The target was the molybdopterin synthase sulfur carrier subunit from an unclassified member of the Nitrososphaerota.

Target sequence: MTLKVRTFAILREIVGKGQMTLELPRQNEGTTVADLRRRILELYPEIPARKIPFGIAVNAKIVDDKSIINDFDEIALLPPISGG

Starting nanobody, numbered sequentially rather than by an antibody scheme: QVQLQESGGGLVQAGESLRLSCAASGGTEDIDAMGWFRQAPGKEREFVASIRLSDGSTYAMDFVKGRFTISRDNSKNTLYLQMNSLKPEDTAVYYCAARRIIDGEDYVPFITYWGQGTQVTVSS

A model of the two together, with the target as the first chain:
């Protein structure tokens, strides 16, 4: 499945853009936020290396890692509120 | 601008089948996924099933798994939802959706287009 993911603040700097496109495999049980988080950390090893925390919002709601993602979900990576 | 028109809704008894159709027109070259949502009275719109147009892969939510099948006719730009073993809890307005990926420097990740909906009513 192809996901478009919005990035902000330090995450935008690391990704180099205000959004990224990710490919995730479809799974019979559904693709989860945990699958998305794992893929992001694989693509951007600076994030775990610097221990940068972030939440994942789906349709403007912070969700846990067990939540299922569909093709029409709007996804954002939310860094800590602390300024820059 | 993509336009979506649903059809095939109606009144049926529990255990019966319906097939919904969604005709897509207008600038459909960049559509990368299509799907079905539904909205029961007093509830939020919920995702039902989708199909990825590049490879035809499908996904359906557990509450319809094994009963509903999403499919597409590429030659007619038509999306289908085959609904079998219908239950009263399947009563809702069913909406067709299409997702367009916008390439470029724009911030907006997707544009989603919606149909007007078709009513499905399942009596016990």
């Amino acid at each position: 499945m192809t996901l478009k993911v919005r990035t902000f603040a330090i995450l935008r700097e690391i990704v180099g853009k205000g959004q990224m496109t990710l490919e995730l495999p479809r799974q019979n049980e559904g693709t989860t936020v945990a699958d998305l988080r794992r893929r992001i950390l694989e693509l951007y090893p600076e994030i775990p290396a610097r221990k940068i925390p972030f939440g994942i919002a789906v349709n403007a709601k912070i969700v846990d890692d067990k939540s299922i993602i569909n093709d029409f979900d709007e996804i954002a990576l939310l860094p800590p509120i602390s300024g820059g | 601008q993509v336009q979506l028109q649903e059809s095939g809704g109606g009144l049926v008894q529990a255990g019966e089948s319906l097939r919904l159709s969604c005709a897509a027109s207008g600038g459909t070259e960049d559509i990368d996924a299509m799907g079905w949502f539904r909205q029961a009275p007093g509830k939020e719109r919920e995702f039902v099933a989708s199909i990825r147009l590049s490879d035809g892969s499908t996904y359906a939510m557990d509450f319809v798994k094994g009963r509903f099948t999403i499919s597409r006719d590429n030659s007619k730009n038509t999306l289908y939802l085959q609904m079998n073993s219908l239950k009263p809890e399947d009563t809702a307005v069913y909406y067709c959706a299409a997702r367009r990926i916008i390439d470029g420097e724009d911030y907006v990740p997707f544009i989603t287009y919606w149909g007007q909906g078709t009513q499905v009513t399942v009596s016990s």

All structures and outcomes described here were computed, and none was measured in the laboratory.

## Round 1: G35N

The replacement G35N added a polar side chain in CDR1, where glycine had only grazed target Phe72. The variant was a far poorer predicted binder than the starting design. It could not be placed reliably, so crowding beside Phe72 was only a possible explanation.

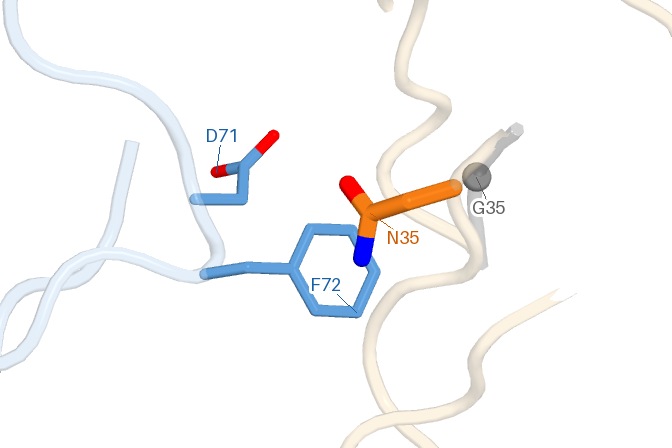
G35N laid onto the earlier pose near target Asp71 and Phe72, with the old residue gray, the new one orange and target residues blue. Only one of the repeated predictions is pictured each time, with dashes for its possible hydrogen bonds; the description keeps to bonds found in a majority of the models.

## Round 2: Y107T, P109E, F110P

Y107T, P109E and F110P altered CDR3. Binder Tyr107 had packed against and hydrogen-bonded to target Arg6, Pro109 had brushed target Lys4 and Gln19, and Phe110 had rested on that lysine. The combination underperformed in silico. No dependable pose emerged; losing two aromatic side chains may have mattered, but no replacement was isolated.

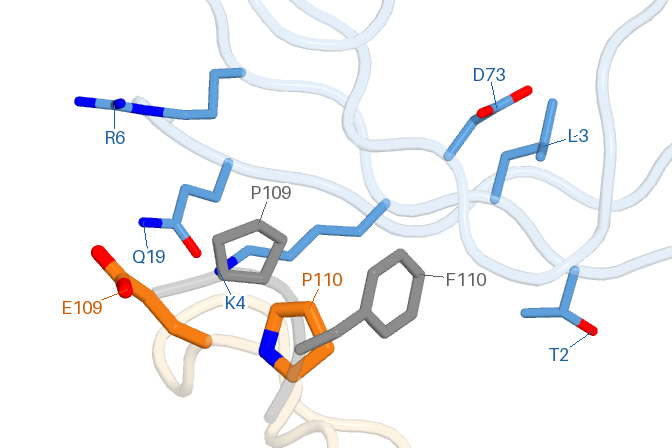
F110P and P109E near target Thr2, Leu3, Lys4 and Gln19.

## Round 3: D106W

D106W put a large aromatic ring in place of a CDR3 aspartate that had lightly touched target Gln19. The result was a poorer predicted binder. Without a reliable pose, the cause remained unclear.

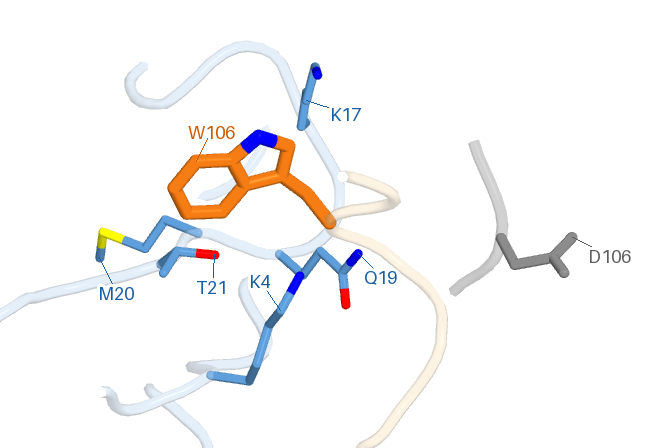
D106W laid onto the earlier pose near target Lys17, Gln19 and Thr21.

## Round 4: R99Y

R99Y replaced a CDR3 arginine that had hydrogen-bonded to the backbone of target Thr2 and Asp71 and lain against Asp71 and Phe72. In silico, the variant underperformed by a wide margin. Its placement was uncertain, but a rigid tyrosine probably could not reproduce the bonds of a long, flexible donor.

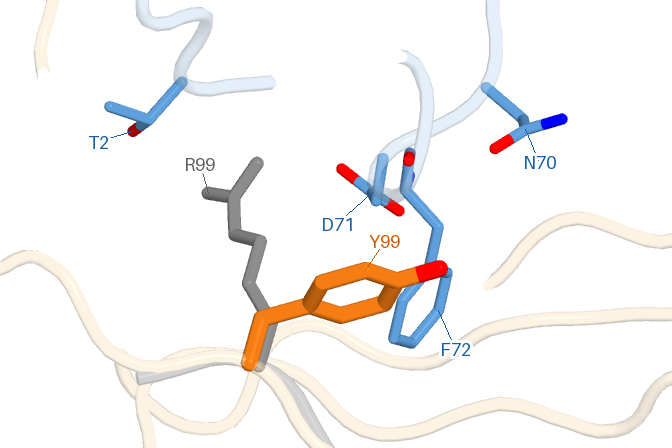
R99Y laid onto the earlier pose near target Thr2, Asp71 and Phe72.

## Round 5: Y59F

Y59F removed the hydroxyl from a CDR2 ring that had rested on target Arg26 and Gly30. This variant outperformed the starting design in silico and became the running best. Phenylalanine kept those contacts and added target Ile68, suggesting that a wholly nonpolar ring better suited this aliphatic neighbor.

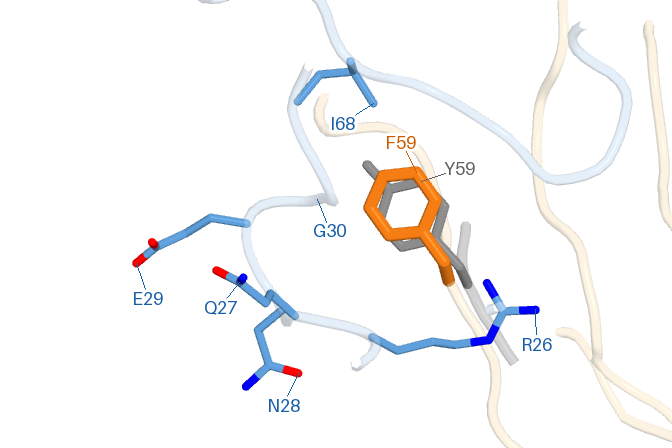
Y59F beside target Arg26, Gly30 and Ile68.

## Round 6: A33V

A33V enlarged a CDR1 alanine that had packed against target Asp71. A better predicted binder resulted, and the replacement was carried forward with Y59F. Valine reached target Phe72 as well as Asp71. The added nonpolar contact apparently outweighed losses elsewhere: binder Ser50 and Arg99 stopped packing against Asp71, and binder Tyr107 lost a hydrogen bond to target Glu74.

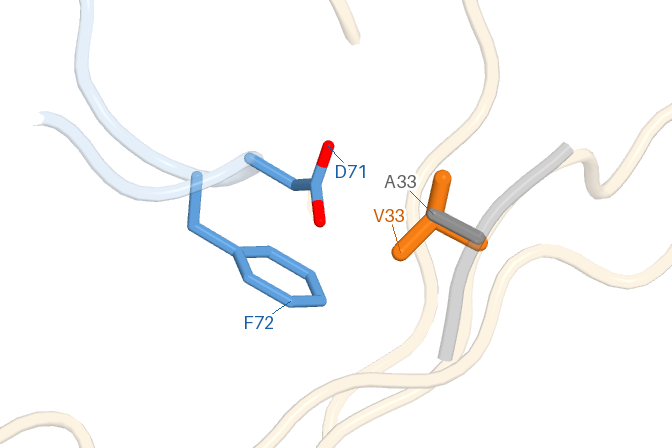
A33V beside target Asp71 and Phe72.

## Round 7: L53V, R99K, D103E

L53V, R99K and D103E were all conservative replacements. Binder Leu53 had made no lasting contact, Arg99 had bonded to the backbone of target Thr2 and Asp71 while touching Phe72, and Asp103 had skimmed target Gln19 and Thr21. Together they underperformed the running best in silico.

Lys99 preserved the arginine's contacts, while Val53 and Glu103 made no steady ones. Binder Phe110 gained packing with target Lys4, but binder Tyr107 and Gly104 lost contacts with target Lys4, Arg6 and Gln19, which may have been the cost.

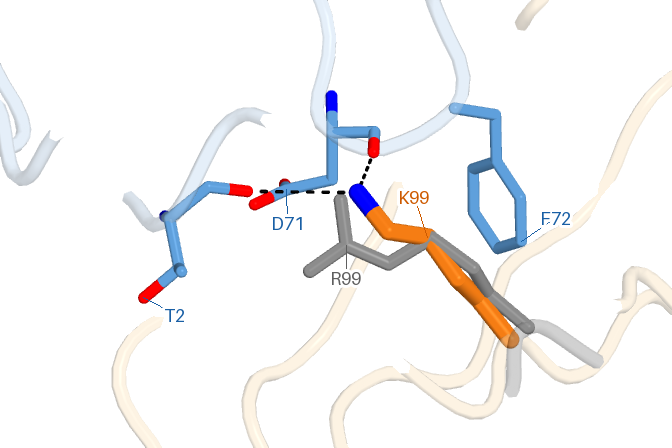
R99K near target Thr2, Asp71 and Phe72.

## Round 8: T58R, R99F, P109L

This round combined T58R, R99F and P109L. Binder Thr58 had grazed target Arg26, Arg99 had bridged target Thr2 and Asp71, and Pro109 had brushed target Lys4 and Glu74. The variant was a much poorer predicted binder and had no trustworthy pose. Phenylalanine's side chain cannot donate hydrogen bonds, so R99F was a plausible cause, echoing R99Y, though it was not tested alone.

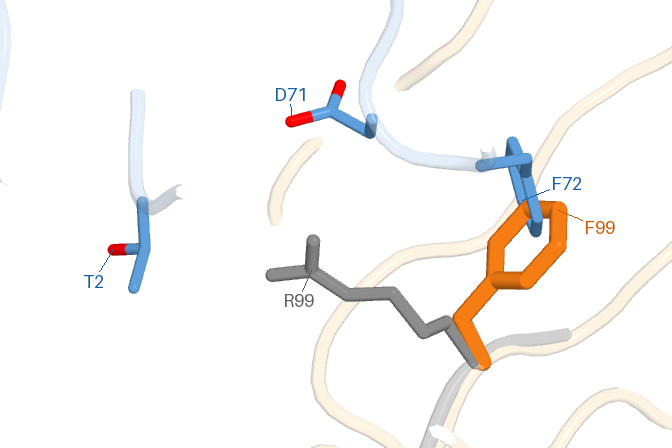
R99F laid onto the earlier pose near target Thr2, Asp71 and Phe72.

## Round 9: G35M

G35M introduced a flexible, nonpolar side chain at the binder glycine bordering target Phe72. It underperformed severely in silico, and its pose was unresolved. Since polar asparagine had fared similarly, the likely constraint was space rather than polarity.

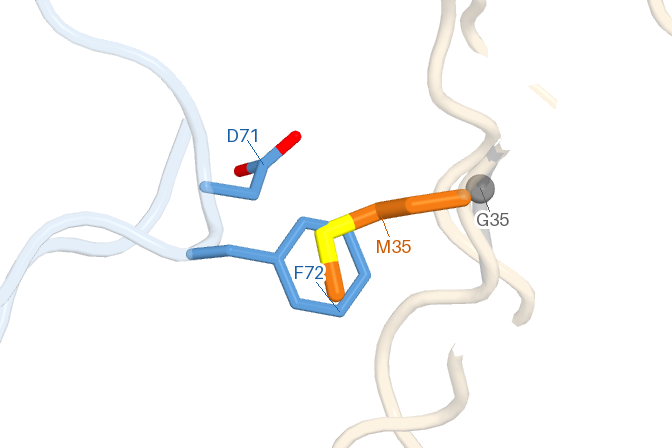
G35M laid onto the earlier pose near target Asp71 and Phe72.

## Round 10: S57P, I102N, D106S

S57P, I102N and D106S spanned two binder loops. Ser57 had lightly touched target Arg26, and Ile102 had made a backbone hydrogen bond to target Lys4. Asp106 had made another to target Gln19, plus a salt bridge with target Arg12. The combination was a far poorer predicted binder.

Pro57 still grazed Arg26, but those bonds and the salt bridge disappeared, along with contacts from binder Tyr107 and Val108. This suggested a loosening of CDR3, although no single replacement could be blamed.

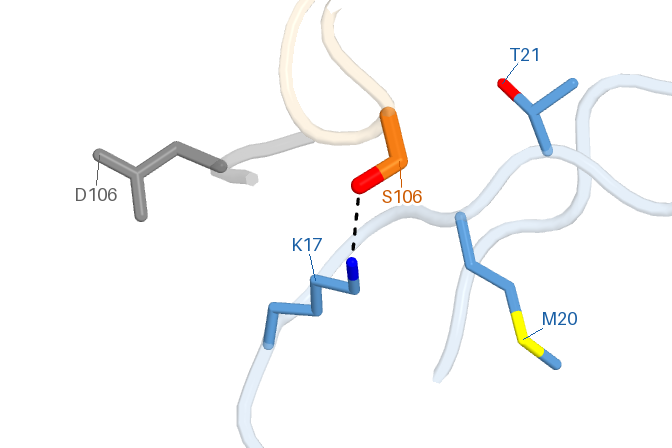
D106S, with the old binder laid onto the new pose, near target Lys17, Met20 and Thr21.

## Round 11: R52G, R99K, D103E

R99K and D103E returned, now with R52G. Arg52 in CDR2 had formed a salt bridge with target Glu23, while binder Arg99 and Asp103 had the contacts described in round 7. This combination outperformed the running best in silico, and all three replacements were kept.

Gly52 only brushed target Arg26, Lys99 retained the backbone bonds, and Glu103 had no steady partner. Binder Asp55 gained a salt bridge with Arg26 and Phe59 reached target Asn28, although binder Asp32 approached the like-charged target Asp71. Removing Arg52 may have let CDR2 settle around the positively charged Arg26, but R52G was never tried alone.

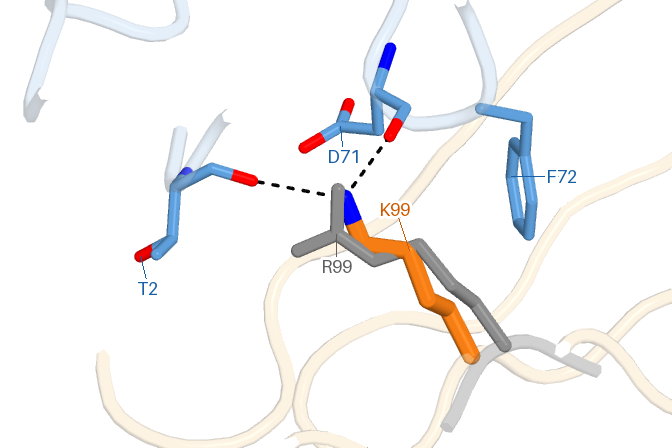
R99K beside target Thr2, Asp71 and Phe72.

## Round 12: K99R

K99R restored arginine where lysine had bonded to the backbone of target Thr2 and Asp71 and rested on Phe72. The reversion underperformed in silico, so lysine stayed. Arginine made the same contacts, and binder Asp32 no longer lay close to target Asp71, so the contacts did not explain the preference.

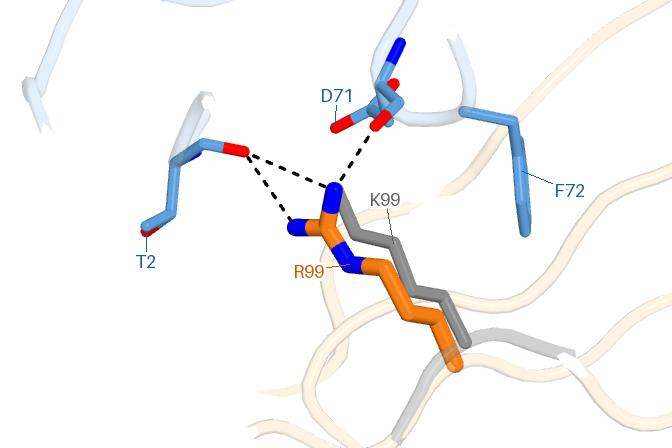
K99R beside target Thr2, Asp71 and Phe72.

## Round 13: D32N, R100T, Y107T

D32N, R100T and Y107T came together. Binder Asp32 had sat near target Asp71, Arg100 had lacked a steady partner, and Tyr107 by now only skimmed target Lys4 and Gln19. The variant roughly matched the running best in silico and was not adopted.

Asn32 grazed target Thr2, Thr107 grazed target Gln19, and binder Ser50 gained packing against Asp71. Relieving the like-charge pairing apparently brought little, unless the other replacements offset it.

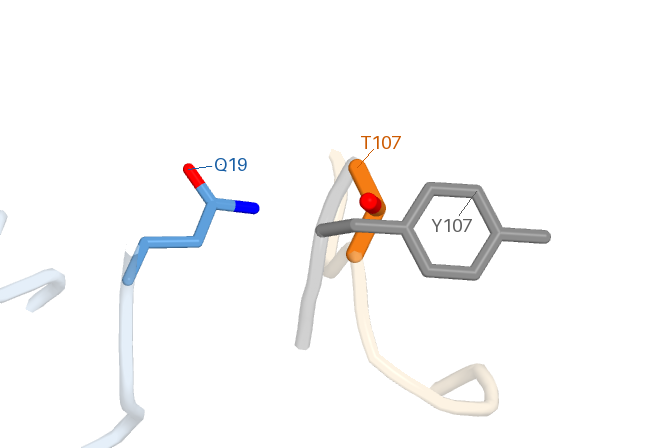
Y107T near target Gln19.

## Round 14: D32F

D32F exchanged the binder aspartate near target Asp71 for an aromatic ring. This gave a poorer predicted binder. Phe32 lay against target Thr2, while binder Lys99 lost its hydrogen bond to that residue and Ile101 lost its packing there. The ring seemed to have displaced more useful interactions.

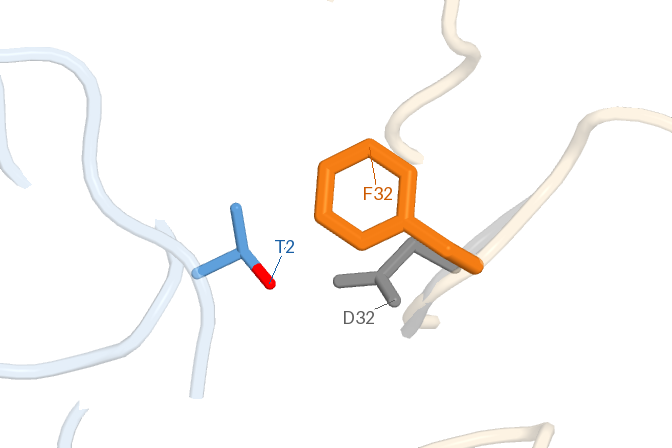
D32F beside target Thr2.

## Round 15: S57Y, T58L, F59S

S57Y, T58L and F59S rewrote part of CDR2. Ser57 had hydrogen-bonded to and packed against target Arg26, Thr58 had skimmed the same loop, and Phe59 had covered target Arg26, Asn28, Gly30 and Ile68. In silico, the variant greatly underperformed.

Tyr57 engaged target Arg26 and Gln27, but Leu58 and Ser59 held no steady contact, and the pose shifted. New salt bridges formed, while binder Phe47, Ser50 and Lys65 lost contacts with target Phe72, Asp71 and Asn28, respectively. Removing the Phe59 ring plausibly contributed.

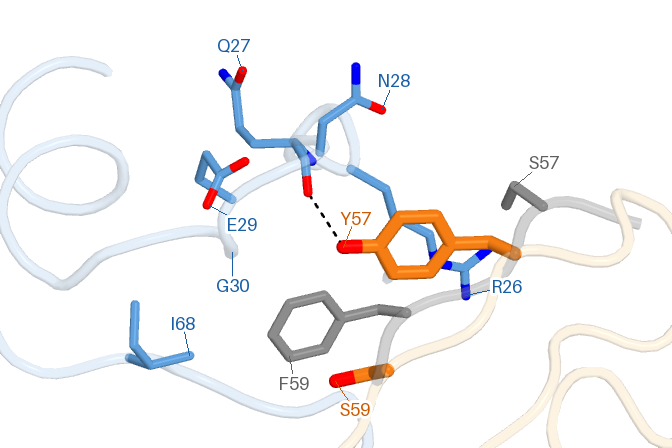
F59S and S57Y near target Arg26, Gln27, Asn28 and Ile68.

## Round 16: I111T

I111T made a CDR3 residue with no lasting target contact smaller and more polar. The variant was about as good a predicted binder as the running best, which was retained. Threonine likewise found no partner, consistent with a position outside the interface.

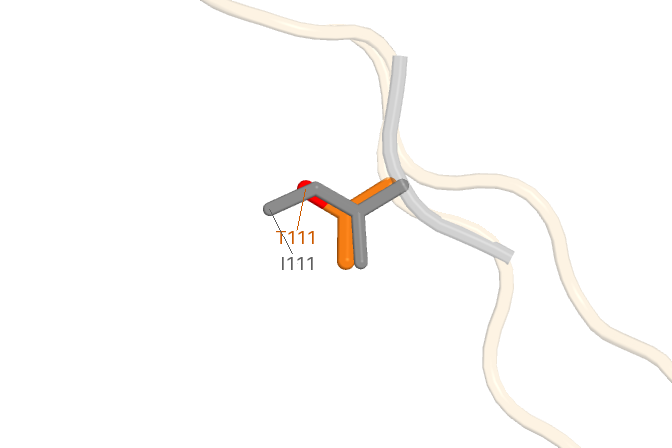
I111T, with no target residue close enough to be drawn.

## Round 17: V33M, S57T, F110W

V33M, S57T and F110W each added bulk. Binder Val33 had touched target Asp71 and Phe72, Ser57 had hydrogen-bonded to target Arg26, and Phe110 had lain across target Thr2, Leu3 and Lys4. A far poorer predicted binder emerged.

Met33 kept the valine's partners, whereas Thr57 touched Arg26 without the hydrogen bond. Trp110 kept Lys4 but traded Thr2 and Leu3 for target Asp73 and Glu74. The larger side chains may have fitted less well, though their effects could not be separated.

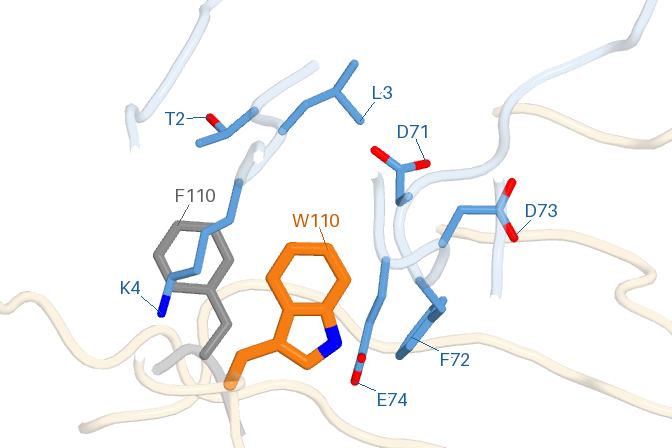
F110W near target Thr2, Leu3, Lys4, Asp73 and Glu74.

## The resulting design

The best design overall came from round 11. It carried A33V, R52G, Y59F, R99K and D103E, had a confidently modelled interface, and was a far better predicted binder than the starting nanobody.

Final sequence: QVQLQESGGGLVQAGESLRLSCAASGGTEDIDVMGWFRQAPGKEREFVASIGLSDGSTFAMDFVKGRFTISRDNSKNTLYLQMNSLKPEDTAVYYCAAKRIIEGEDYVPFITYWGQGTQVTVSS

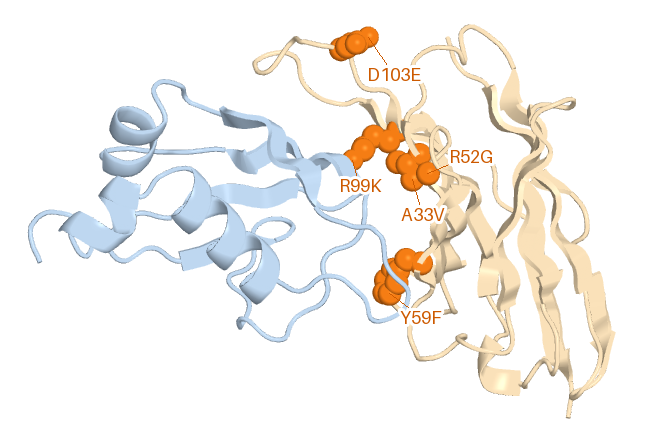
The final complex, with the target pale blue, the binder pale orange and side chains that differ from the start as orange spheres.

The predictions favored a largely nonpolar cradle for target Phe72, formed by binder Val33, Phe37, Phe47, Ala97 and Thr112, with glycine left at position 35. Binder position 99 needed a long, positively charged donor for the backbone of target Thr2 and Asp71, with lysine preferred over arginine in the final setting.

Around target Arg26, the favored arrangement was a salt bridge from binder Asp55, a hydrogen bond from Ser57 and a nonpolar ring at position 59 that also reached target Ile68. Binder Phe110 covered the target strand from Thr2 to Lys4, supported by Ile101 and a backbone bond from Val108.

The predictions disfavored added side chains at binder position 35 and the aromatic rings tried at 32, 99 and 106. Less certainly, because the replacements came in groups, they also argued against giving up the phenylalanines at 59 and 110.